The starting design is a 63-residue helical minibinder, set against an archaeal Nudix hydrolase domain-containing protein mainly through its third helix. All structures here are computed, and every change in binding is a model's prediction rather than a measurement.

Target: MHRVVSKVMIVNSDNHVLMAKVSRGFFTGYWTLPGGFVDYGEHPREAAVREAMEELGVDIAIDDPKGETGDAFGENDGAIIREEVFNDDGINWVSFTYRCKGEFRDDELIPKNDEIEEARWFTKSEALKVAVSIFDIEAIQKSL

Starting binder: MSLSDYSREELKELIKYLAENKTASEIMDYLEDFEDDEGDRELFLQFVLEYKRSGGKIIPFDR

Backbone model:
């Protein structure tokens, strides 16, 4: 059995990262990088874009990682900053984290599903204080 | 029984217990009895696997 997860670290020109506060389930009240499971037939980059719209209400681009200089939504923002494959007793877990540039006002951050309460920009220090996933912490520490 | 009824400290203890005593497949079977929906159970499994992969060095929810 395979589980494929895709996440994205969206970074603005102030080097702040966009995070989402969960409003449902055991994870209610905790902050996470946006992301989720990759759908059948979907590229992990496509999943990250879709989840950003669903969870944050933002339209990001995770294009070809060969880009050198980007605009506000950055052509070189397709970089994979974390990738993992691990297996435990027939569960093959595959995880990707992308980094991209994004500039969004606070009033544009409108989650489109009922699983996210709010989205907010964090400094690196603030993000590390609220992140609880080891994978999110690693991405923030190494690439923000 | 729901994972939402667990305190932060209880979640940490459960993650440690499952990671130390069960494989991923066995953890999925263990979680089948919980009232949480499949997405939340799989997310919780992800946290257990993060702990397993870290070798027990970093516990999710410890911040």
């Amino acid at each position: 059995m395979h589980r494929v997860v895709s996440k994205v670290m969206i970074v603005n020109s102030d080097n702040h990262v966009l995070m989402a506060k969960v409003s449902r389930g055991f994870f209610t009240g905790y902050w996470t990088l946006p992301g989720g499971f990759v759908d059948y037939g979907e590229h992990p980059r496509e999943a990250a874009v879709r989840e950003a719209m669903e969870e944050l209400g933002v339209d990001i681009a995770i294009d070809d990682p060969k880009g050198e200089t980007g605009d506000a939504f950055g052509e070189n923002d397709g970089a994979i900053i974390r990738e993992e494959v691990f297996n435990d007793d027939g569960i093959n877990w595959v995880s990707f984290t992308y980094r991209c540039k994004g500039e969004f006002r606070d009033d544009e951050l409108i989650p489109k599903n009922d699983e996210i309460e709010e989205a907010r920009w964090f400094t690196k220090s603030e993000a590390l204080k609220v992140a609880v996933s080891i994978f999110d912490i690693e991405a923030i520490q190494k690439s923000l | 029984m729901s994972l939402s009824d667990y305190s932060r400290e209880e979640l940490k203890e459960l993650i440690k217990y499952l990671a130390e005593n069960k494989t991923a497949s066995e953890i999925m079977d263990y979680l089948e009895d919980f009232e949480d929906d499949e997405g939340d159970r799989e997310l919780f499994l992800q946290f257990v696997l993060e702990y397993k992969r870290s070798g027990g060095k970093i516990i999710p929810f410890d911040r």

The binder's L3, L11, L43, F44 and F47 gather around F26, on a target loop. Further along helix 3, Q46 and L49 lie against the target's W93, and E50 hydrogen-bonds to its S133 and the backbone of I134. Binder residues D37, E42, K52 and R53 form salt bridges with the target's R24, R3, D88 and E84, respectively. Each mutant is built on and compared with the template, meaning the best design so far.

The E42D+L43V+I58H mutant is predicted to gain affinity and becomes the template. In helix 3, the shorter D42 keeps the salt bridge to the target's R3, and V43 still reaches its F26 and F27. In the binder's tail, H58 stays against target I134 and adds a hydrogen bond to the V132 backbone, which isoleucine cannot make. That may help, though the changes are not tested separately.

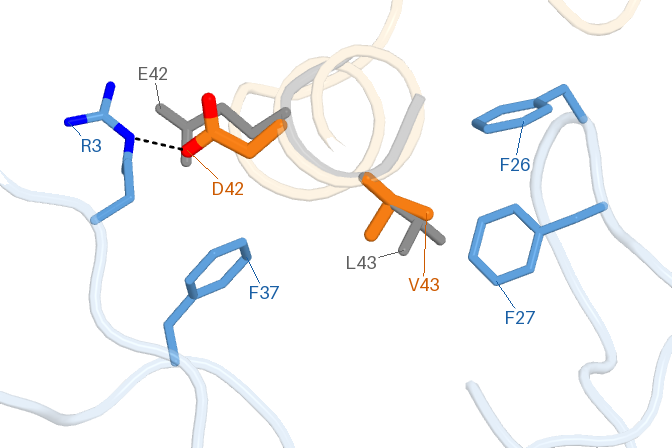
E42D and L43V beside the target's R3, F26, F27 and F37, with old side chains gray, new ones orange and target residues blue. Throughout, dashed lines are the polar contacts of just the one model drawn; the text goes by what most predictions agree on, which may be fewer bonds.

With S25H+E50M, predicted affinity worsens. H25, in helix 2, gains hydrogen bonds to the target's D89. M50 fills the glutamate's place but loses the hydrogen bonds to target S133 and I134, which probably outweighs that gain.

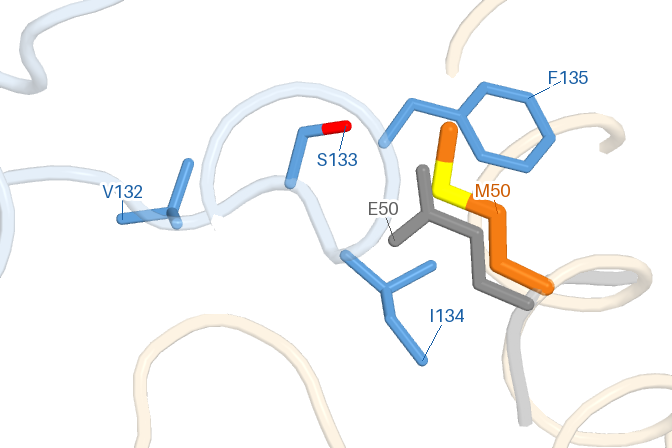
E50M with the target's V132, S133, I134 and F135.

In the S4A+G39D+I59N mutant, the modelled interaction is strengthened, so these changes carry forward. A4 gives up a hydrogen bond to the target's F26 backbone, D39 comes to rest against its F37, and position 59 stays out of steady contact. Aspartate near the start of helix 3 could stabilize that helix, but the contacts offer no clear explanation.

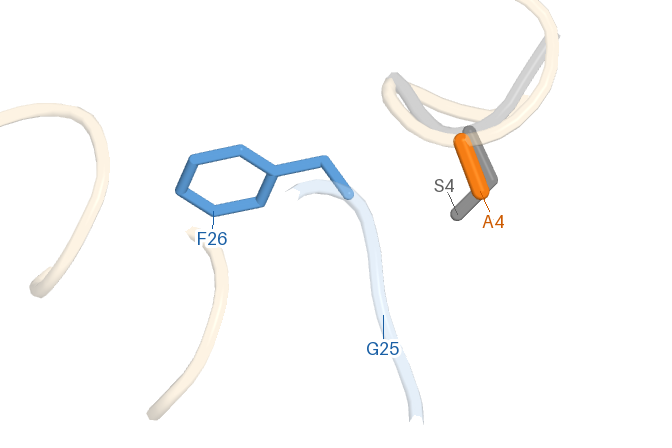
S4A next to the target's G25 and F26.

V43L+Q46M+R53E is expected to bind about as well as the template, which stays. L43 keeps only F26 among its target partners, while M46 extends to the target's F86. E53 loses the salt bridges to target E84 and E138. Added hydrophobic contact might compensate, or those bridges may contribute little.

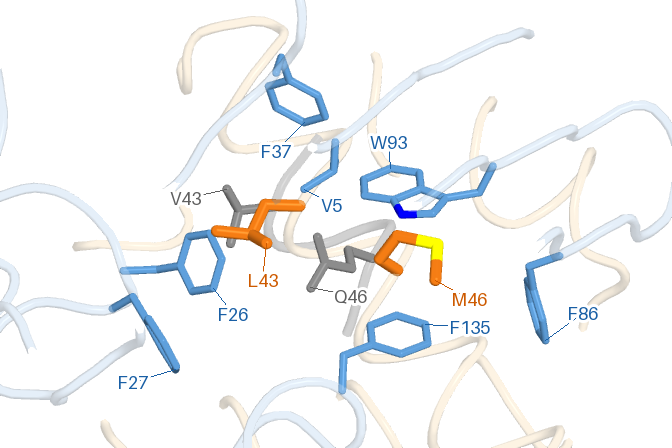
Q46M and V43L among the target's F26, F27, F86, W93 and F135.

As for L3K+E38R+D42N, predicted binding suffers. K3 still touches the target's F26, but R38 finds no steady partner, and neutral N42 reduces the salt bridge with target R3 to a hydrogen bond. Removing acids near that arginine is a plausible cost, as is the loss of F26 contact by the binder's V43, F47 and F61.

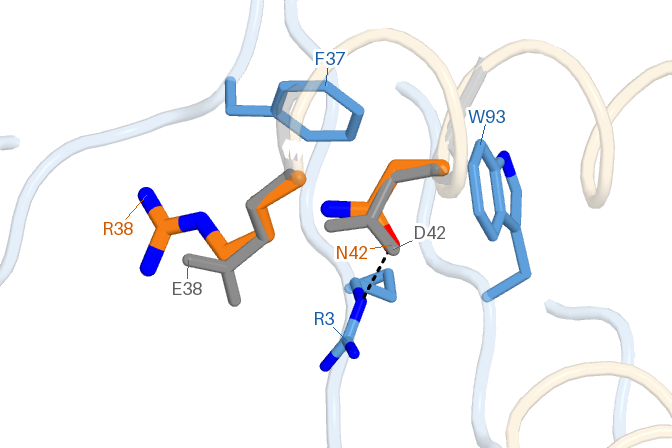
D42N and E38R near the target's R3, F37 and W93.

The A4K+K52R+F61S mutant keeps its predicted affinity and is not adopted. K4 touches the target's G25, and R52 preserves the salt bridge to its D88. In the tail, S61 trades aromatic contact with target F26 and Y30 for a hydrogen bond to Y30, so these positions appear fairly forgiving.

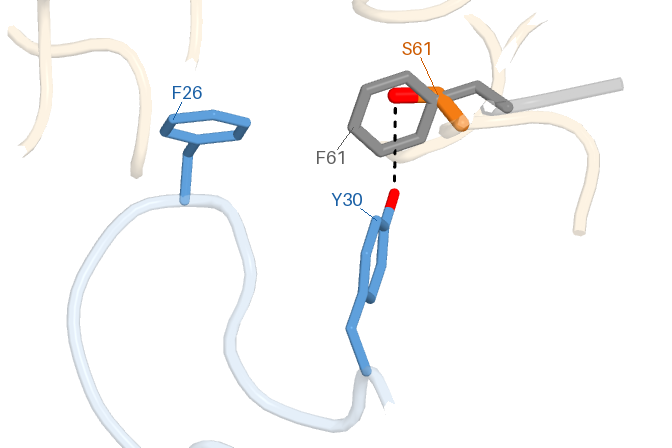
F61S beside the target's F26 and Y30.

With F44I+P60R, predicted affinity falls sharply, and no reliable bound arrangement emerges. In the template, F44 meets the target's F26 and P60 lies on its V132. Losing the aromatic ring could disturb the hydrophobic cluster, while losing the proline could loosen the tail.

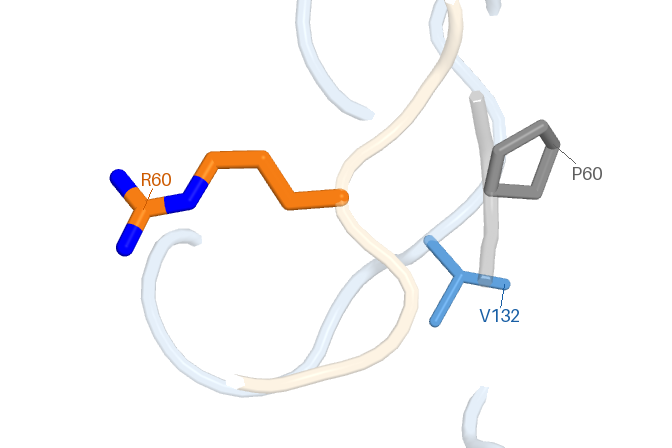
P60R near the target's V132, with the mutant laid onto the template's pose.

In S25A+E50R, the modelled interaction is greatly weakened, and the binder's placement is uncertain. A25 removes a hydroxyl beside the target's D89. R50 puts a long cation where a carboxylate accepted hydrogen bonds from target S133 and I134, which looks like the bigger disruption.

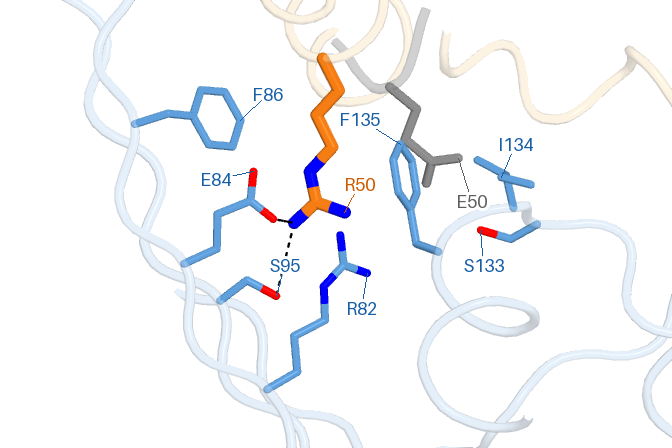
E50R with the target's R82, E84, S133, I134 and F135.

D42E+E50Q+H58F is predicted to bind more loosely than the template. E42 keeps its salt bridge to the target's R3 but leaves F37, and Q50 retains the glutamate's hydrogen bonds without its charge. F58 touches more of the target around I134 and I137 but cannot hydrogen-bond to the backbone. The extra hydrophobic contact apparently does not cover these losses.

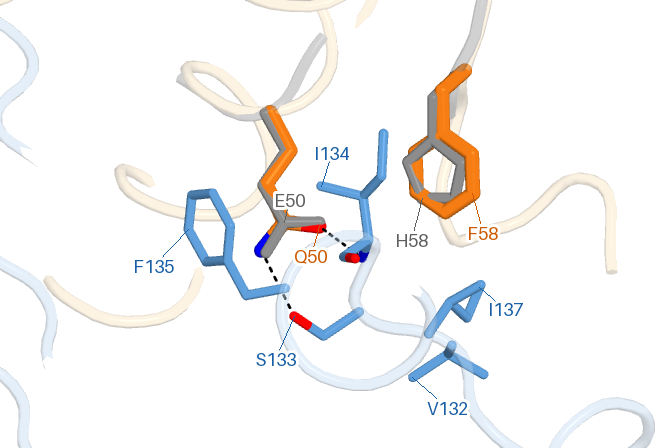
E50Q and H58F around the target's V132, S133, I134, F135 and I137.

For D42N+F44N, predicted binding suffers badly, with no dependable model of the complex. N42 removes the charge facing the target's R3, and N44 puts a small polar group in place of the ring beside its F26. D42N appeared earlier without costing the pose, whereas both F44 replacements accompany its loss, so suspicion falls on position 44.

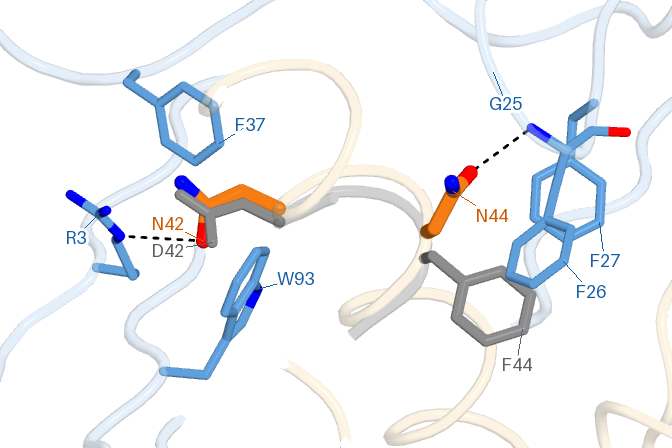
D42N and F44N with the target's R3, F26, F27, F37 and W93.

The D42E+F47I mutant is predicted to lose a great deal of affinity. E42 holds the same target contacts as D42, and I47 still reaches the target's F26 and adds F27, although the binder's D39, V43 and Q46 lose contacts. Since the starting design already had E42, the likelier cause is a branched side chain filling the space less well than the flat ring at 47.

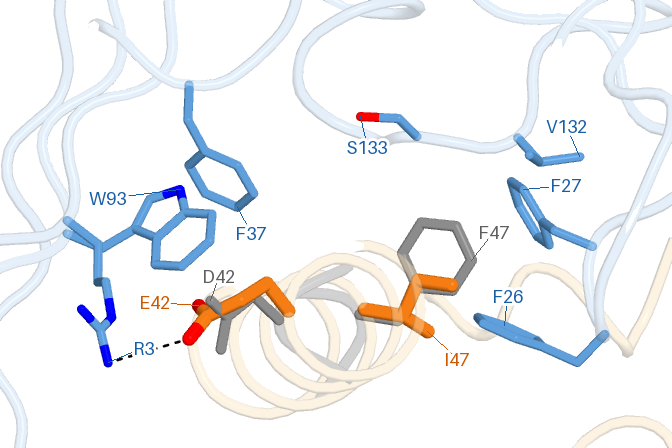
D42E and F47I among the target's R3, F26, F27, F37 and V132.

With E38A+Q46R+R53L, computed affinity worsens. A38 gives up a marginal contact with the target's R3, and R46 still lies on its W93 and F135. L53 keeps target F135 but loses F86 and the salt bridges. Those bridges also vanished in the R53E mutant with no net penalty, so their loss is not a sufficient explanation.

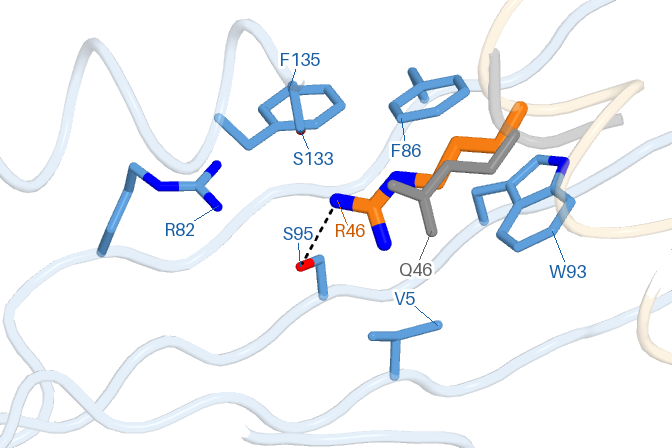
Q46R near the target's R82, F86, W93 and F135.

In V43M+H58Q, the predicted interaction is weakened. M43, like leucine before it, touches the target's F26 but loses F27 and F37. Q58 stays on target I134 without histidine's backbone hydrogen bonds. Because L43 was tolerated in another combination, the loss at 58 may matter more.

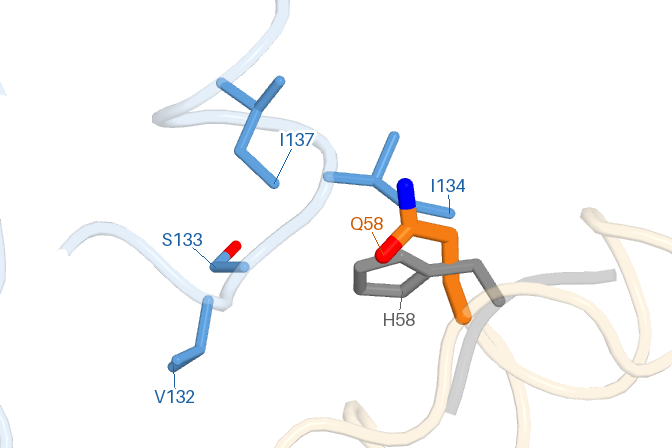
H58Q beside the target's V132, S133, I134 and I137.

M28K+E38Q is predicted to bind more tightly and takes over as the template. K28, in helix 2, touches the target's M1 and I91 just as methionine did, while Q38 has no steady partner. The binder's L45 picks up target M1, and a backbone hydrogen bond shifts from target D88 to D89. These small adjustments do not clearly explain the gain.

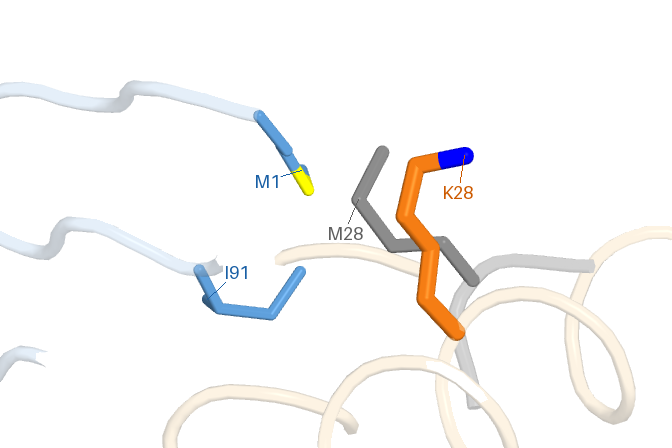
M28K against the target's M1 and I91.

As for R8M+E50Y, predicted binding suffers heavily. M8, in helix 1, touches the target's Y30 but no longer hydrogen-bonds to it. The bulky Y50 reaches target F86 and hydrogen-bonds to E138, abandoning the bonds to S133 and I134. The new partners seem poor substitutes.

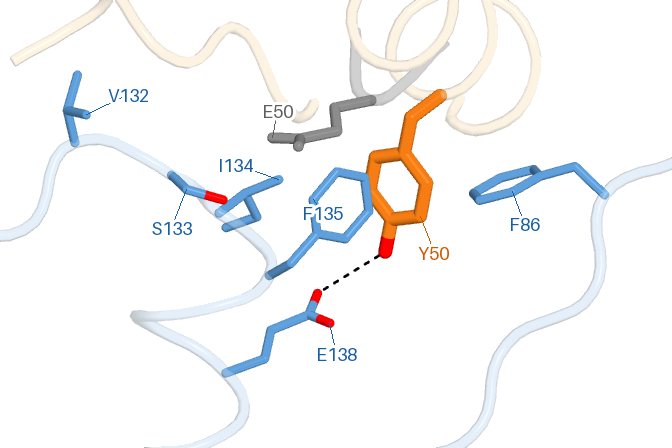
E50Y with the target's F86, S133, I134, F135 and E138.

The L3M+L11E+E50R mutant loses much of its predicted affinity and cannot be placed with confidence. M3 is a conservative change, but E11 brings a charge into the hydrophobic cluster around the target's F26. R50 again removes the carboxylate facing its S133 and I134. Either of the last two could be responsible.

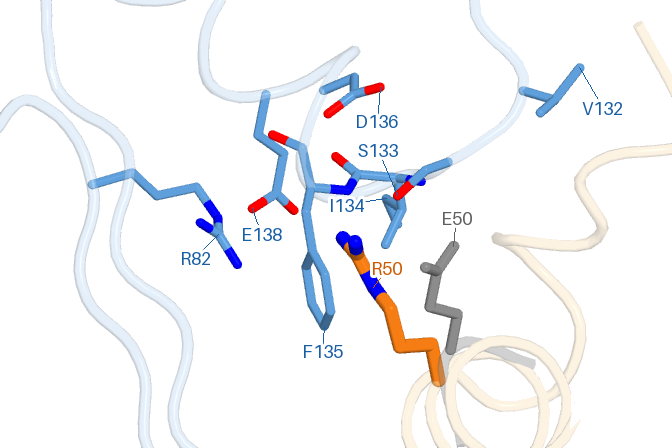
E50R near the target's R82, S133, I134, F135 and E138, with the mutant laid onto the template's pose.

With L3F+L49I, predicted affinity is maintained, and the template stays. F3 still meets the target's F26, and I49 its F86 and W93. Both positions seem to accept another hydrophobic shape.

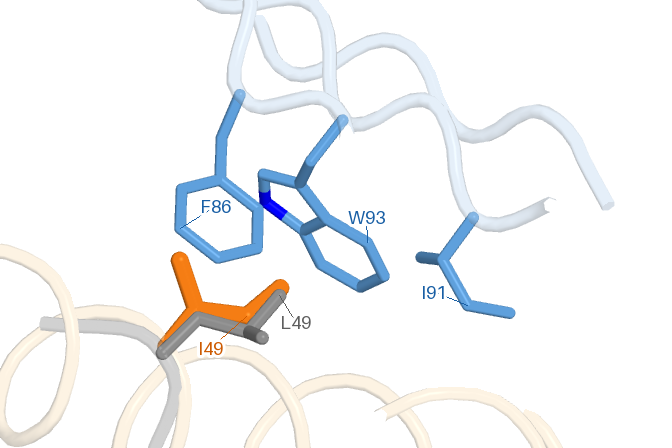
L49I beside the target's F86, I91 and W93.

In A4F+L49Q, the modelled interaction is weakened. F4 touches only the target's G25, as alanine did. Q49 hydrogen-bonds to target W93, but the binder's Q46 loses its own bond to that residue. An amide probably suits the aromatic F86 and W93 surface less well than leucine or isoleucine.

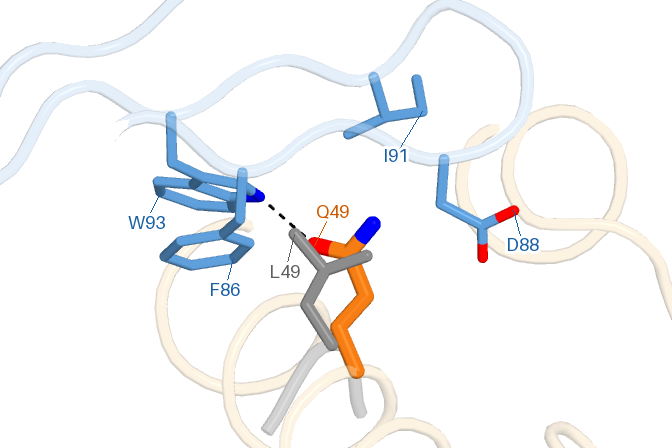
L49Q with the target's F86, D88, I91 and W93.

A19G+S54T is expected to bind more tightly than the template and replaces it. Position 19, in helix 1, makes no steady target contact, and T54 only grazes the target's I134, as serine did. The binder's A24 regains its backbone hydrogen bond to target D88 while S25 loses the one to D89. The contacts leave the gain unexplained.

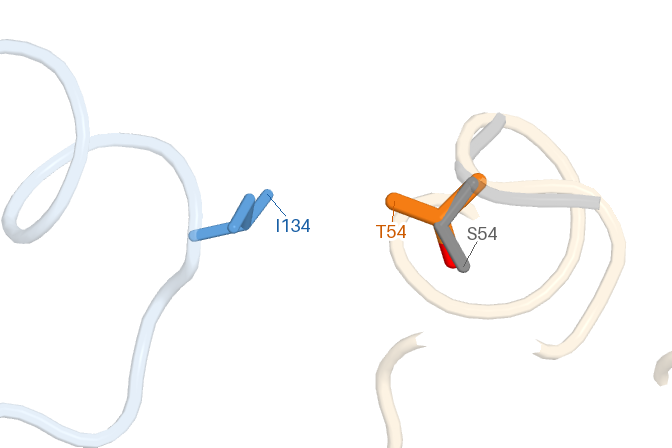
S54T next to the target's I134.

That mutant is the best overall, with a confidently modelled interface and far better predicted binding than the start. It carries S4A+A19G+M28K+E38Q+G39D+E42D+L43V+S54T+I58H+I59N.

Final binder: MSLADYSREELKELIKYLGENKTASEIKDYLEDFEDDQDDRDVFLQFVLEYKRTGGKHNPFDR

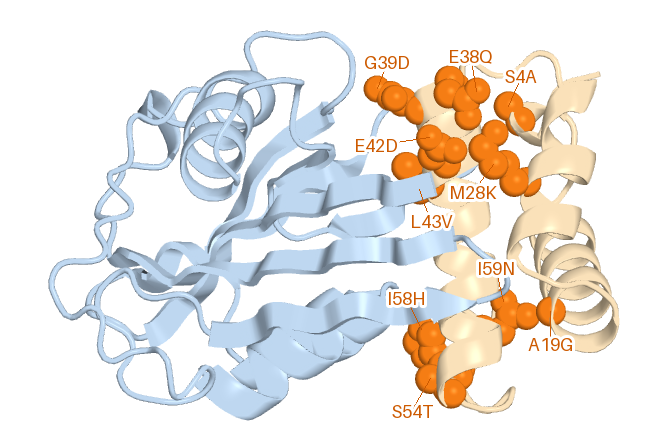
The final complex, with the target pale blue, the binder pale orange and side chains that differ from the start as orange spheres.

Bearing in mind that every change was tested alongside others, the predictions favor a hydrophobic cradle for the target's F26. That means phenylalanine at binder positions 44 and 47, nonpolar residues at 3 and 11, and a compact valine at 43 that also reaches target F27 and F37. Binder position 49 should be aliphatic to cover the target's F86 and W93.

The clearest polar preference is glutamate at binder position 50, accepting hydrogen bonds from the target's S133 and I134 backbone. Every mutant replacing it is predicted to bind worse. Histidine at 58 adds a bond to the target's V132 backbone, and R8 supplies one to its Y30.

At the edges, the predictions favor acids facing the target's R3 (binder D39 and D42) and R24 (D37 and D40), and lysine or arginine at 52 facing its D88. Binder positions 4 and 61 look more permissive, and the evidence on 46 and 53 is mixed. Avoid removing the rings at 44 or 47, placing charge in the F26 cradle, or putting arginine or a bulky aromatic at 50.